# A minibinder against an Alteromonadales protein-tyrosine-phosphatase

The target was a protein-tyrosine-phosphatase from Alteromonadales, possibly a single domain of the full protein.

Target sequence: MIDIHSHILPGVDDGAKTLTEALDMLKMAVDQGVTTQVLTPHIHYGRYENSKTDLAVRFAQFKQQVAVANIDITLRLGAEIRIGTELMQLVQQDNVPWLGTYQGKKTFLLEFPRIDVPHGSDNLVRWLLQKDIIPIIVHPERNKTFLNYPHKLKVFTDMGCPLQVTASSLIGKFGDDVKQNAIELIEHNHVFAIASDCHNLKGRAPDLKPSISALNGIIPQDRIHTLISGNPASLFESRETRDPFHSTSKVDVIY

The site combined two helical stretches of the target, Thr85–Gln89 and Ser121–Gln130, with loops at Tyr45–Gly46, Ile83–Gly84 and Asp116–Gly120. A 63-residue minibinder faced it with two helices.

Starting binder: DLRRILKALMRINFDLLYNFSTFSKKNGASSEQKREFKRIYMALLRIYRAVRAEVLREERRER

All structures and outcomes here were computed, and none was tested experimentally. Every mutation was made in the binder, and each mutant was compared with its parent, the best design up to that point.

## Helix 1 and the groove at target Gly120

Phe14→Ala had far lower predicted affinity than the parent. The helix 1 phenylalanine had lain among target Ile83, Gly84, Thr85, Gly120, Ser121 and Leu124, and without it the binder could not be placed reliably. A methyl group probably left this groove unfilled.

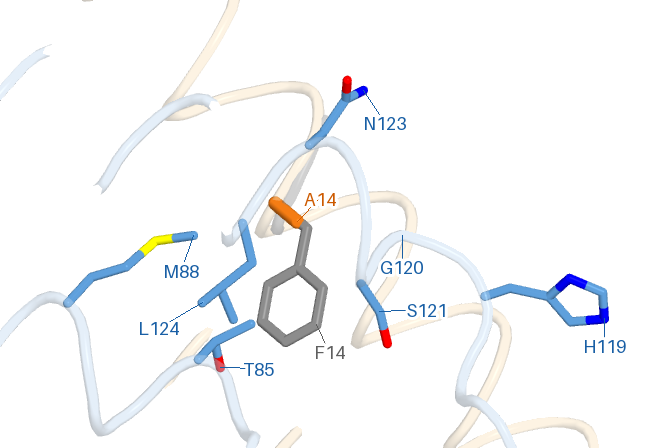
Phe14→Ala near target Thr85, Gly120 and Leu124, with the old side chain gray, the new one orange and target residues blue. The close-ups each come from a single predicted structure, whose polar contacts are dashed; some don't hold up in repeat predictions, and the text doesn't count them.

With Tyr18→Pro + Arg49→Tyr in place, the binder was predicted to underperform the parent badly. No dependable binding mode emerged. Proline may have distorted helix 1 where Tyr18 had covered target Asn123, Arg126 and Gln130, while tyrosine in helix 2 could not replace Arg49's salt bridge to target Glu86.

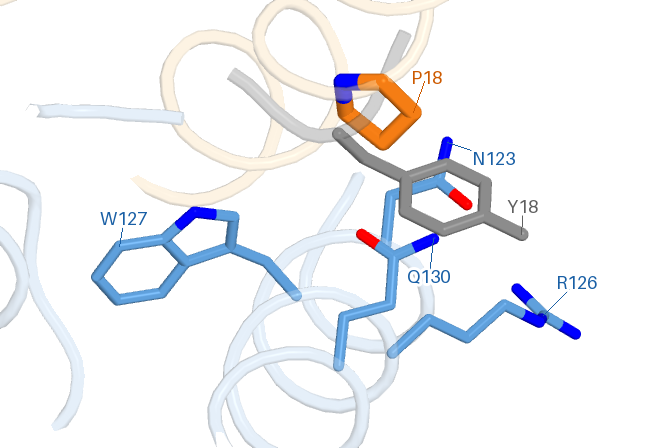
Tyr18→Pro laid onto the parent's pose, beside target Asn123, Arg126, Trp127 and Gln130.

After Met10→Gln + Asp15→Asn, predicted binding deteriorated. In helix 1, Asn15 kept the hydrogen bond to target Asn123, but Gln10 only grazed target Thr85 and Pro118, where methionine had rested. A polar amide may have suited the proline ring less well.

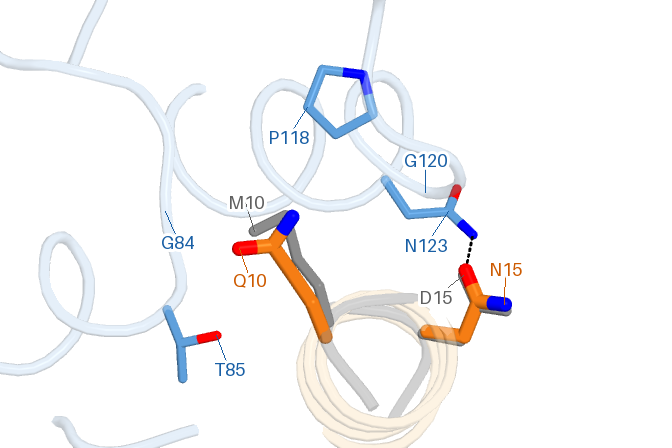
Met10→Gln + Asp15→Asn with target Gly84, Thr85, Pro118 and Asn123.

For Leu17→Val, binding was expected to increase, and this mutant became the parent. Valine kept helix 1 against target Met88 and Trp127 and added target Ile254, while binder Phe14 gained Met88. The shorter hydrophobic side chain perhaps let the neighboring ring settle in.

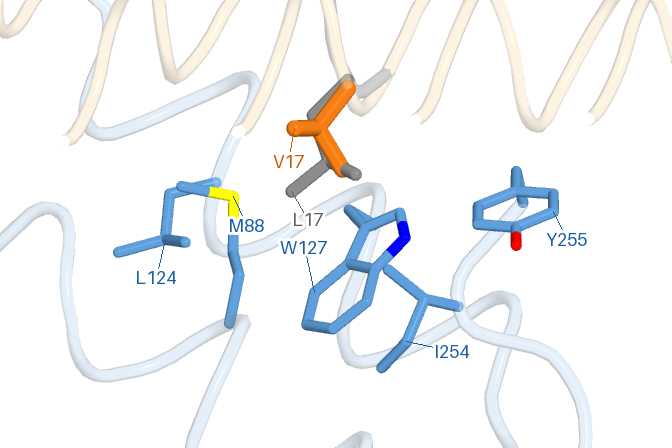
Leu17→Val with target Met88, Leu124, Trp127 and Ile254.

Phe14→Arg + Lys34→Ala + Phe37→Leu gave much lower predicted affinity. The binder's placement became uncertain. Lys34 and Phe37 in helix 2 had touched target Tyr255, but the likelier cause was a charge entering the largely nonpolar groove that Phe14 had filled.

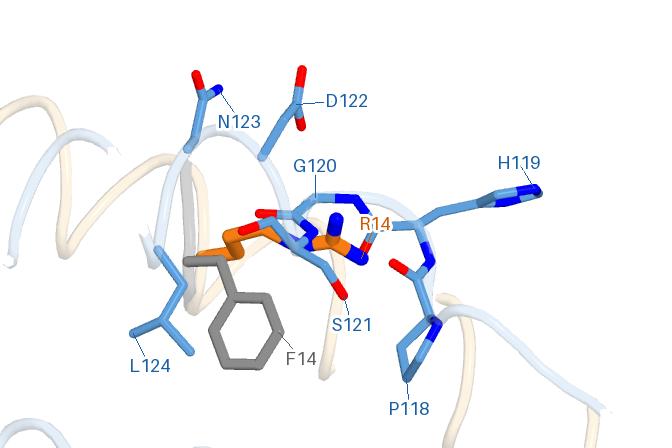
Phe14→Arg laid onto the parent's pose, near target His119, Gly120, Ser121 and Leu124.

Carrying Lys7→Arg + Asn13→Ser, the binder was predicted to outperform the parent, and both helix 1 mutations were kept. Lys7 had scarcely reached target Asp116, whereas arginine formed a salt bridge with it. Serine preserved the contact with target Thr85. The new ion pair was a plausible explanation, though neither mutation was tried alone.

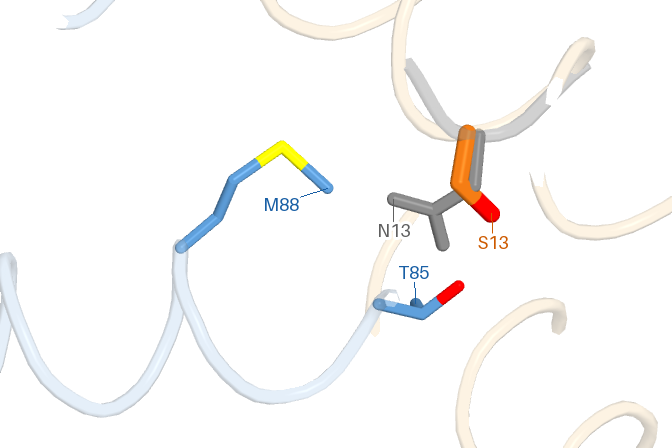
Asn13→Ser beside target Thr85 and Met88.

## Helix 2 and the target's Thr85–Gln89 face

Following Leu9→Trp + Arg11→Glu + Tyr41→Leu, modelled binding deteriorated sharply. Tyr41 in helix 2 had leaned on target Met88 and Gln89 and hydrogen-bonded to the Thr85 and Gln89 backbone, but leucine only brushed target Gln92. In helix 1, Trp9 found no stable partner and Glu11 added a hydrogen bond to the target His119 backbone. Losing the ring at 41 probably mattered most.

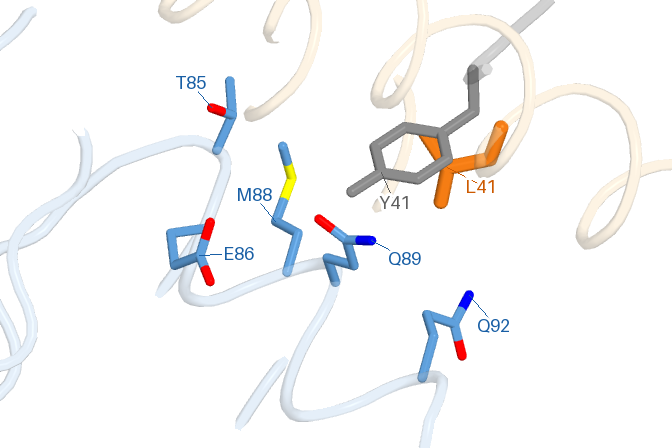
Tyr41→Leu opposite target Thr85, Met88, Gln89 and Gln92.

With Arg11→Ala + Phe37→His + Tyr41→Phe, binding was expected to rise, and all three were carried forward. Ala11 still touched target His119, and position 37 made no lasting contact before or after. Phe41 gave up the tyrosine's hydrogen bonds but sat against target Thr85 and Met88, while binder Ser13 gained a hydrogen bond to Thr85. The hydroxyl at 41 thus seemed dispensable, although no single mutation could be credited.

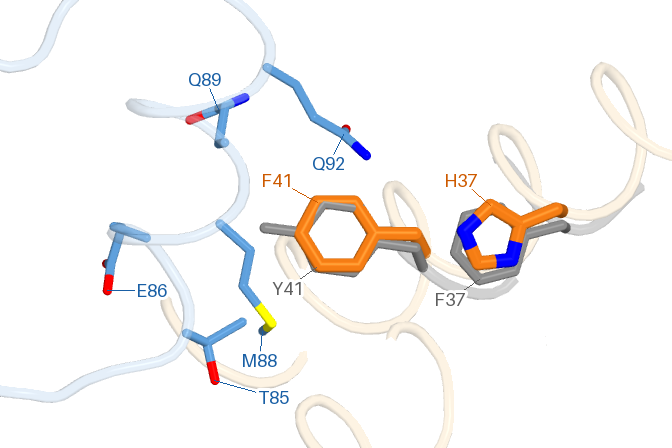
Tyr41→Phe + Phe37→His with target Thr85, Met88 and Gln89.

Predicted affinity for Lys25→Arg + Phe41→Asp + Leu56→Tyr was far below the parent's. Arg25 in helix 1 and Tyr56 in helix 2 retained the contacts with target Gln130 and Gly46, respectively. Asp41 lost target Thr85 and Met88, and binder Ser13 also left Thr85. A short carboxylate was probably a poor cover for the methionine.

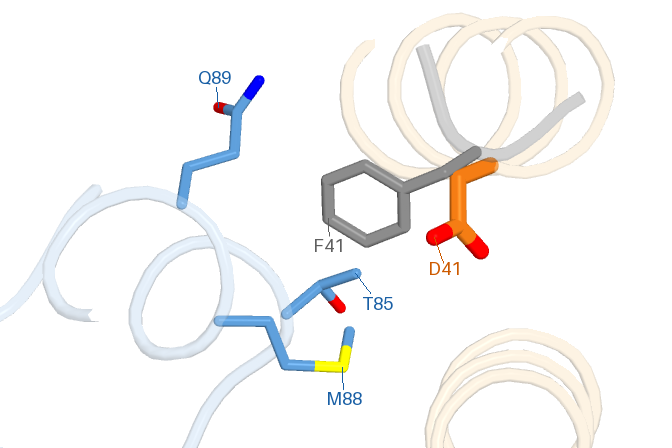
Phe41→Asp opposite target Thr85, Met88 and Gln89.

## The target's Asn123–Gln130 helix and the surrounding rim

With Tyr18→His, the binder was predicted to roughly match the parent, which was retained. Histidine stayed against target Asn123, Arg126 and Trp127, trading contact with Gln130 for a hydrogen bond to Asn123. This partly polar surface apparently accepted either ring.

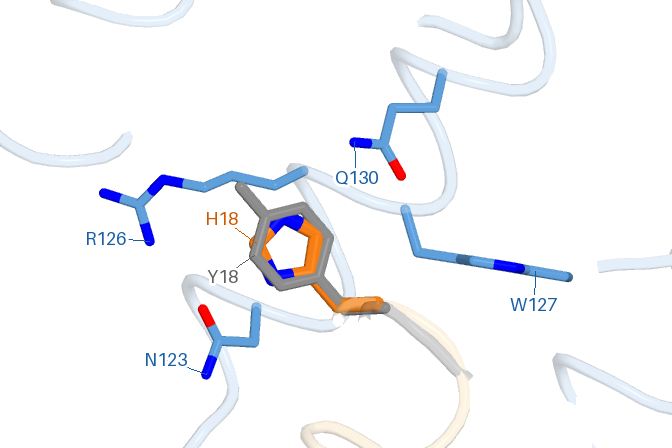
Tyr18→His with target Asn123, Arg126, Trp127 and Gln130.

Computed binding after Met10→His + Asp15→Asn deteriorated. His10 still met target Gly84 and Pro118, and Asn15 still hydrogen-bonded to target Asn123, so the contacts did not explain the decline. As with the earlier Gln10 mutant, either greater polarity at 10 or the lost charge at 15 could have been responsible.

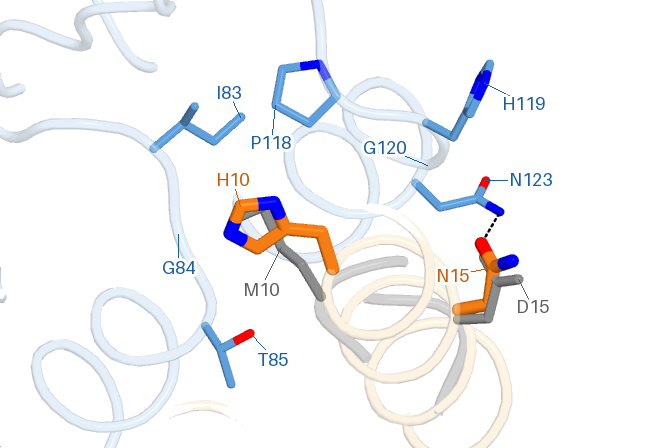
Met10→His + Asp15→Asn with target Gly84, Pro118 and Asn123.

For Ser21→Tyr + Tyr48→His + Arg52→Ile, binding was expected to decrease. Ser21 in helix 1 had hydrogen-bonded to target Gln130. Tyrosine bonded to that residue's backbone and spread over target Trp127, Lys131 and Tyr255, but binder Lys25 lost its hold on Gln130. In helix 2, both new residues lost target Glu86, including Arg52's salt bridge. These losses may have outweighed the added surface.

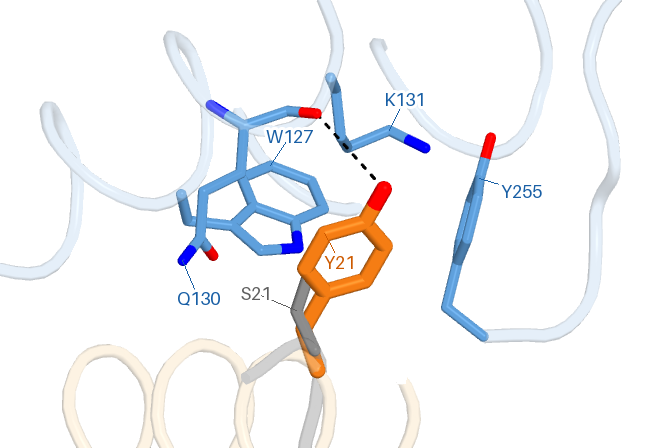
Ser21→Tyr with target Trp127, Gln130, Lys131 and Tyr255.

## The surface around target Met88 and Leu124

Phe41→Asn had lower predicted affinity than the parent. Asparagine held neither target Thr85 nor Met88, and binder Ser13 again detached from Thr85. Made alone, this mutation suggested that a small polar residue could not replace the ring even without a charge.

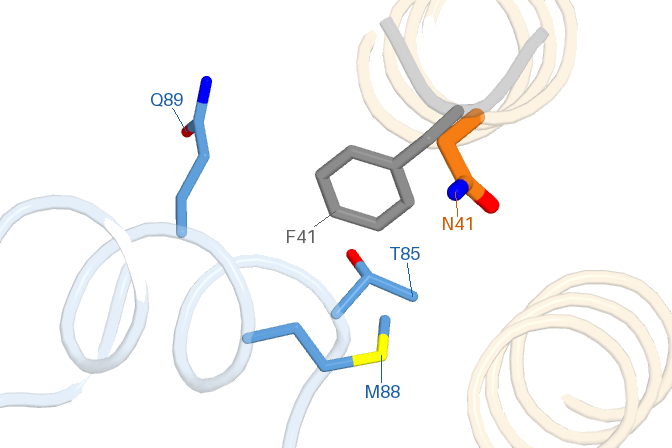
Phe41→Asn opposite target Thr85, Met88 and Gln89.

With Phe14→Asn + Arg52→Lys, the binder was predicted to fall far short of the parent. Lys52 preserved the salt bridge to target Glu86. Asn14 hydrogen-bonded to the target Gly120 backbone and still touched Leu124, but gave up Ile83, Gly84, Met88 and Ser121. The polar bond apparently could not make up for an underfilled groove.

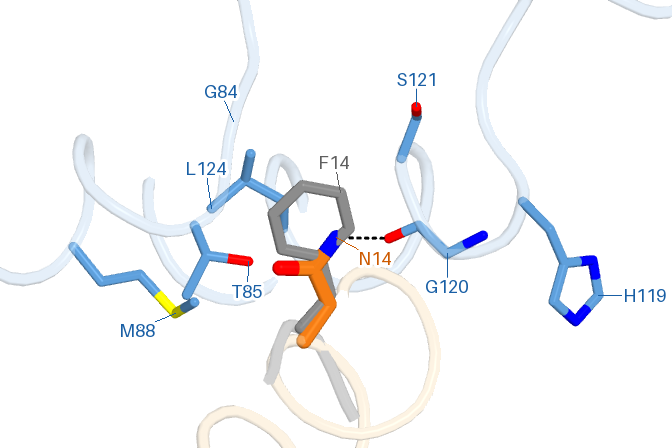
Phe14→Asn with target Gly84, Met88, Gly120, Ser121 and Leu124.

After Arg7→Lys + Phe14→His + Tyr18→Leu, predicted binding deteriorated greatly. No convincing complex was obtained. The helix 1 mutations replaced the partner of target Asp116, put a smaller, polar ring in the groove and removed the ring over target Trp127. Their effects were inseparable, but the result resembled the other Phe14 replacements.

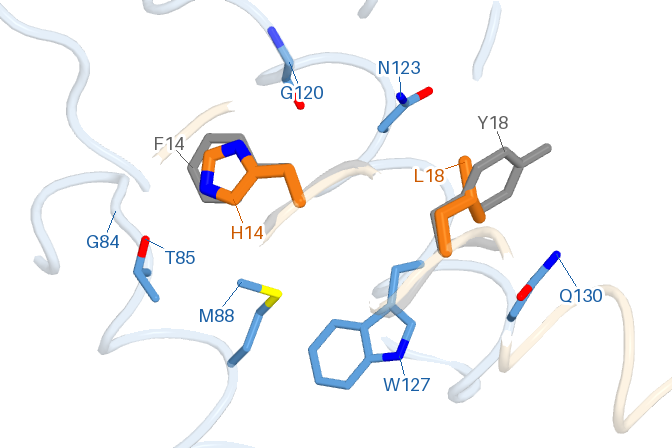
Phe14→His + Tyr18→Leu with target Met88, Gly120, Asn123 and Trp127.

## The target's His119 loop and Thr85 helix

For Arg7→Tyr + Ala11→Val, binding was expected to stay about level, and the parent was kept. Tyr7 exchanged the salt bridge for hydrogen bonds to target Asp116 and His119 and lay along Pro118 and His119. Val11 touched His119 as alanine had. Hydrogen bonding and ring contact apparently could stand in for the ion pair.

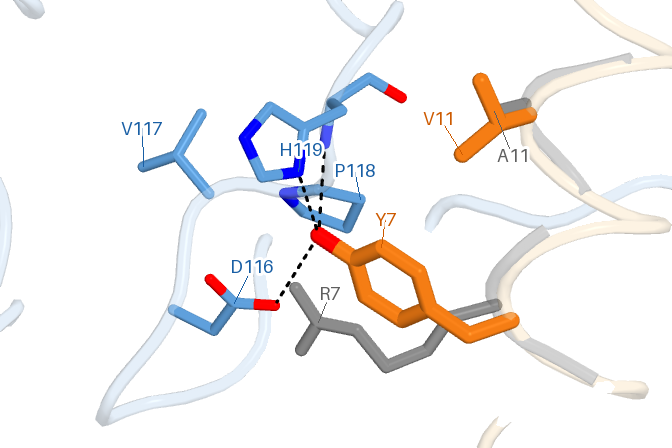
Arg7→Tyr + Ala11→Val with target Asp116, Pro118 and His119.

Leu9→Thr + Lys25→Asn + Phe41→Trp came out lower in predicted affinity. Position 9 remained marginal, and Asn25 lost lysine's hydrogen bond to the target Gln130 backbone. Trp41 kept target Met88 but shifted from Thr85 to Gln89, and binder Ser13 also lost Thr85. Either the shorter reach at 25 or the bulkier ring at 41 could have been to blame.

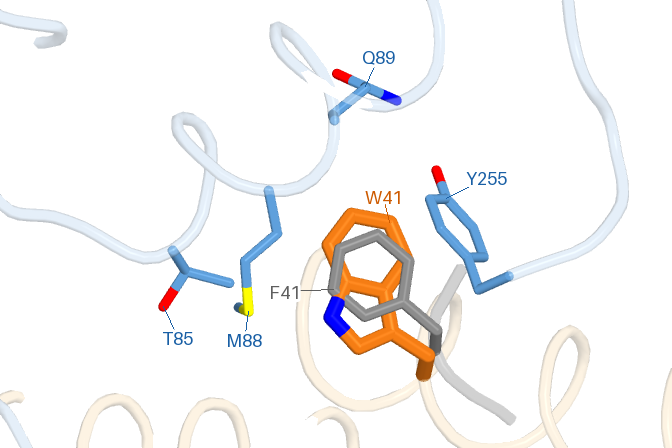
Phe41→Trp with target Thr85, Met88, Gln89 and Tyr255.

## What the predictions favored at this site

The best design carried Lys7→Arg + Arg11→Ala + Asn13→Ser + Leu17→Val + Phe37→His + Tyr41→Phe. It was predicted to bind far better than the starting binder, with a confidently modelled interface.

Final binder: DLRRILRALMAISFDLVYNFSTFSKKNGASSEQKREHKRIFMALLRIYRAVRAEVLREERRER

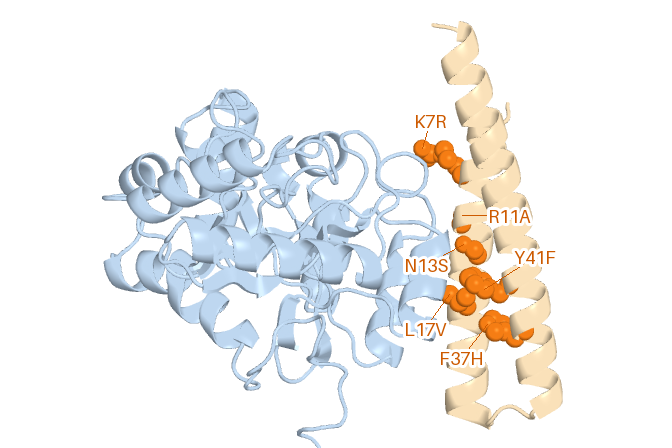
The final complex, with the target pale blue, the binder pale orange and side chains that differ from the start as orange spheres.

The predictions favored a hydrophobic center: binder Phe14 in the groove lined by target Ile83, Gly120 and Leu124, Phe41 over target Thr85 and Met88, and a compact Val17 against target Met88 and Trp127. Every mutant lacking Phe14 fared far worse, and small polar residues at 41 lost hold of the target.

Around that center, the favored binder had arginine or tyrosine at 7 for target Asp116, tyrosine or histidine at 18 along the target's Asn123 helix, and small residues at 11 and 13. Less certainly, the predictions supported keeping Met10 with Asp15, a long basic side chain at 25 for target Gln130, and positive charges at 49 and 52 for target Glu86. They argued against proline within helix 1 and, above all, against giving up the nonpolar rings at 14 and 41 for smaller or charged side chains.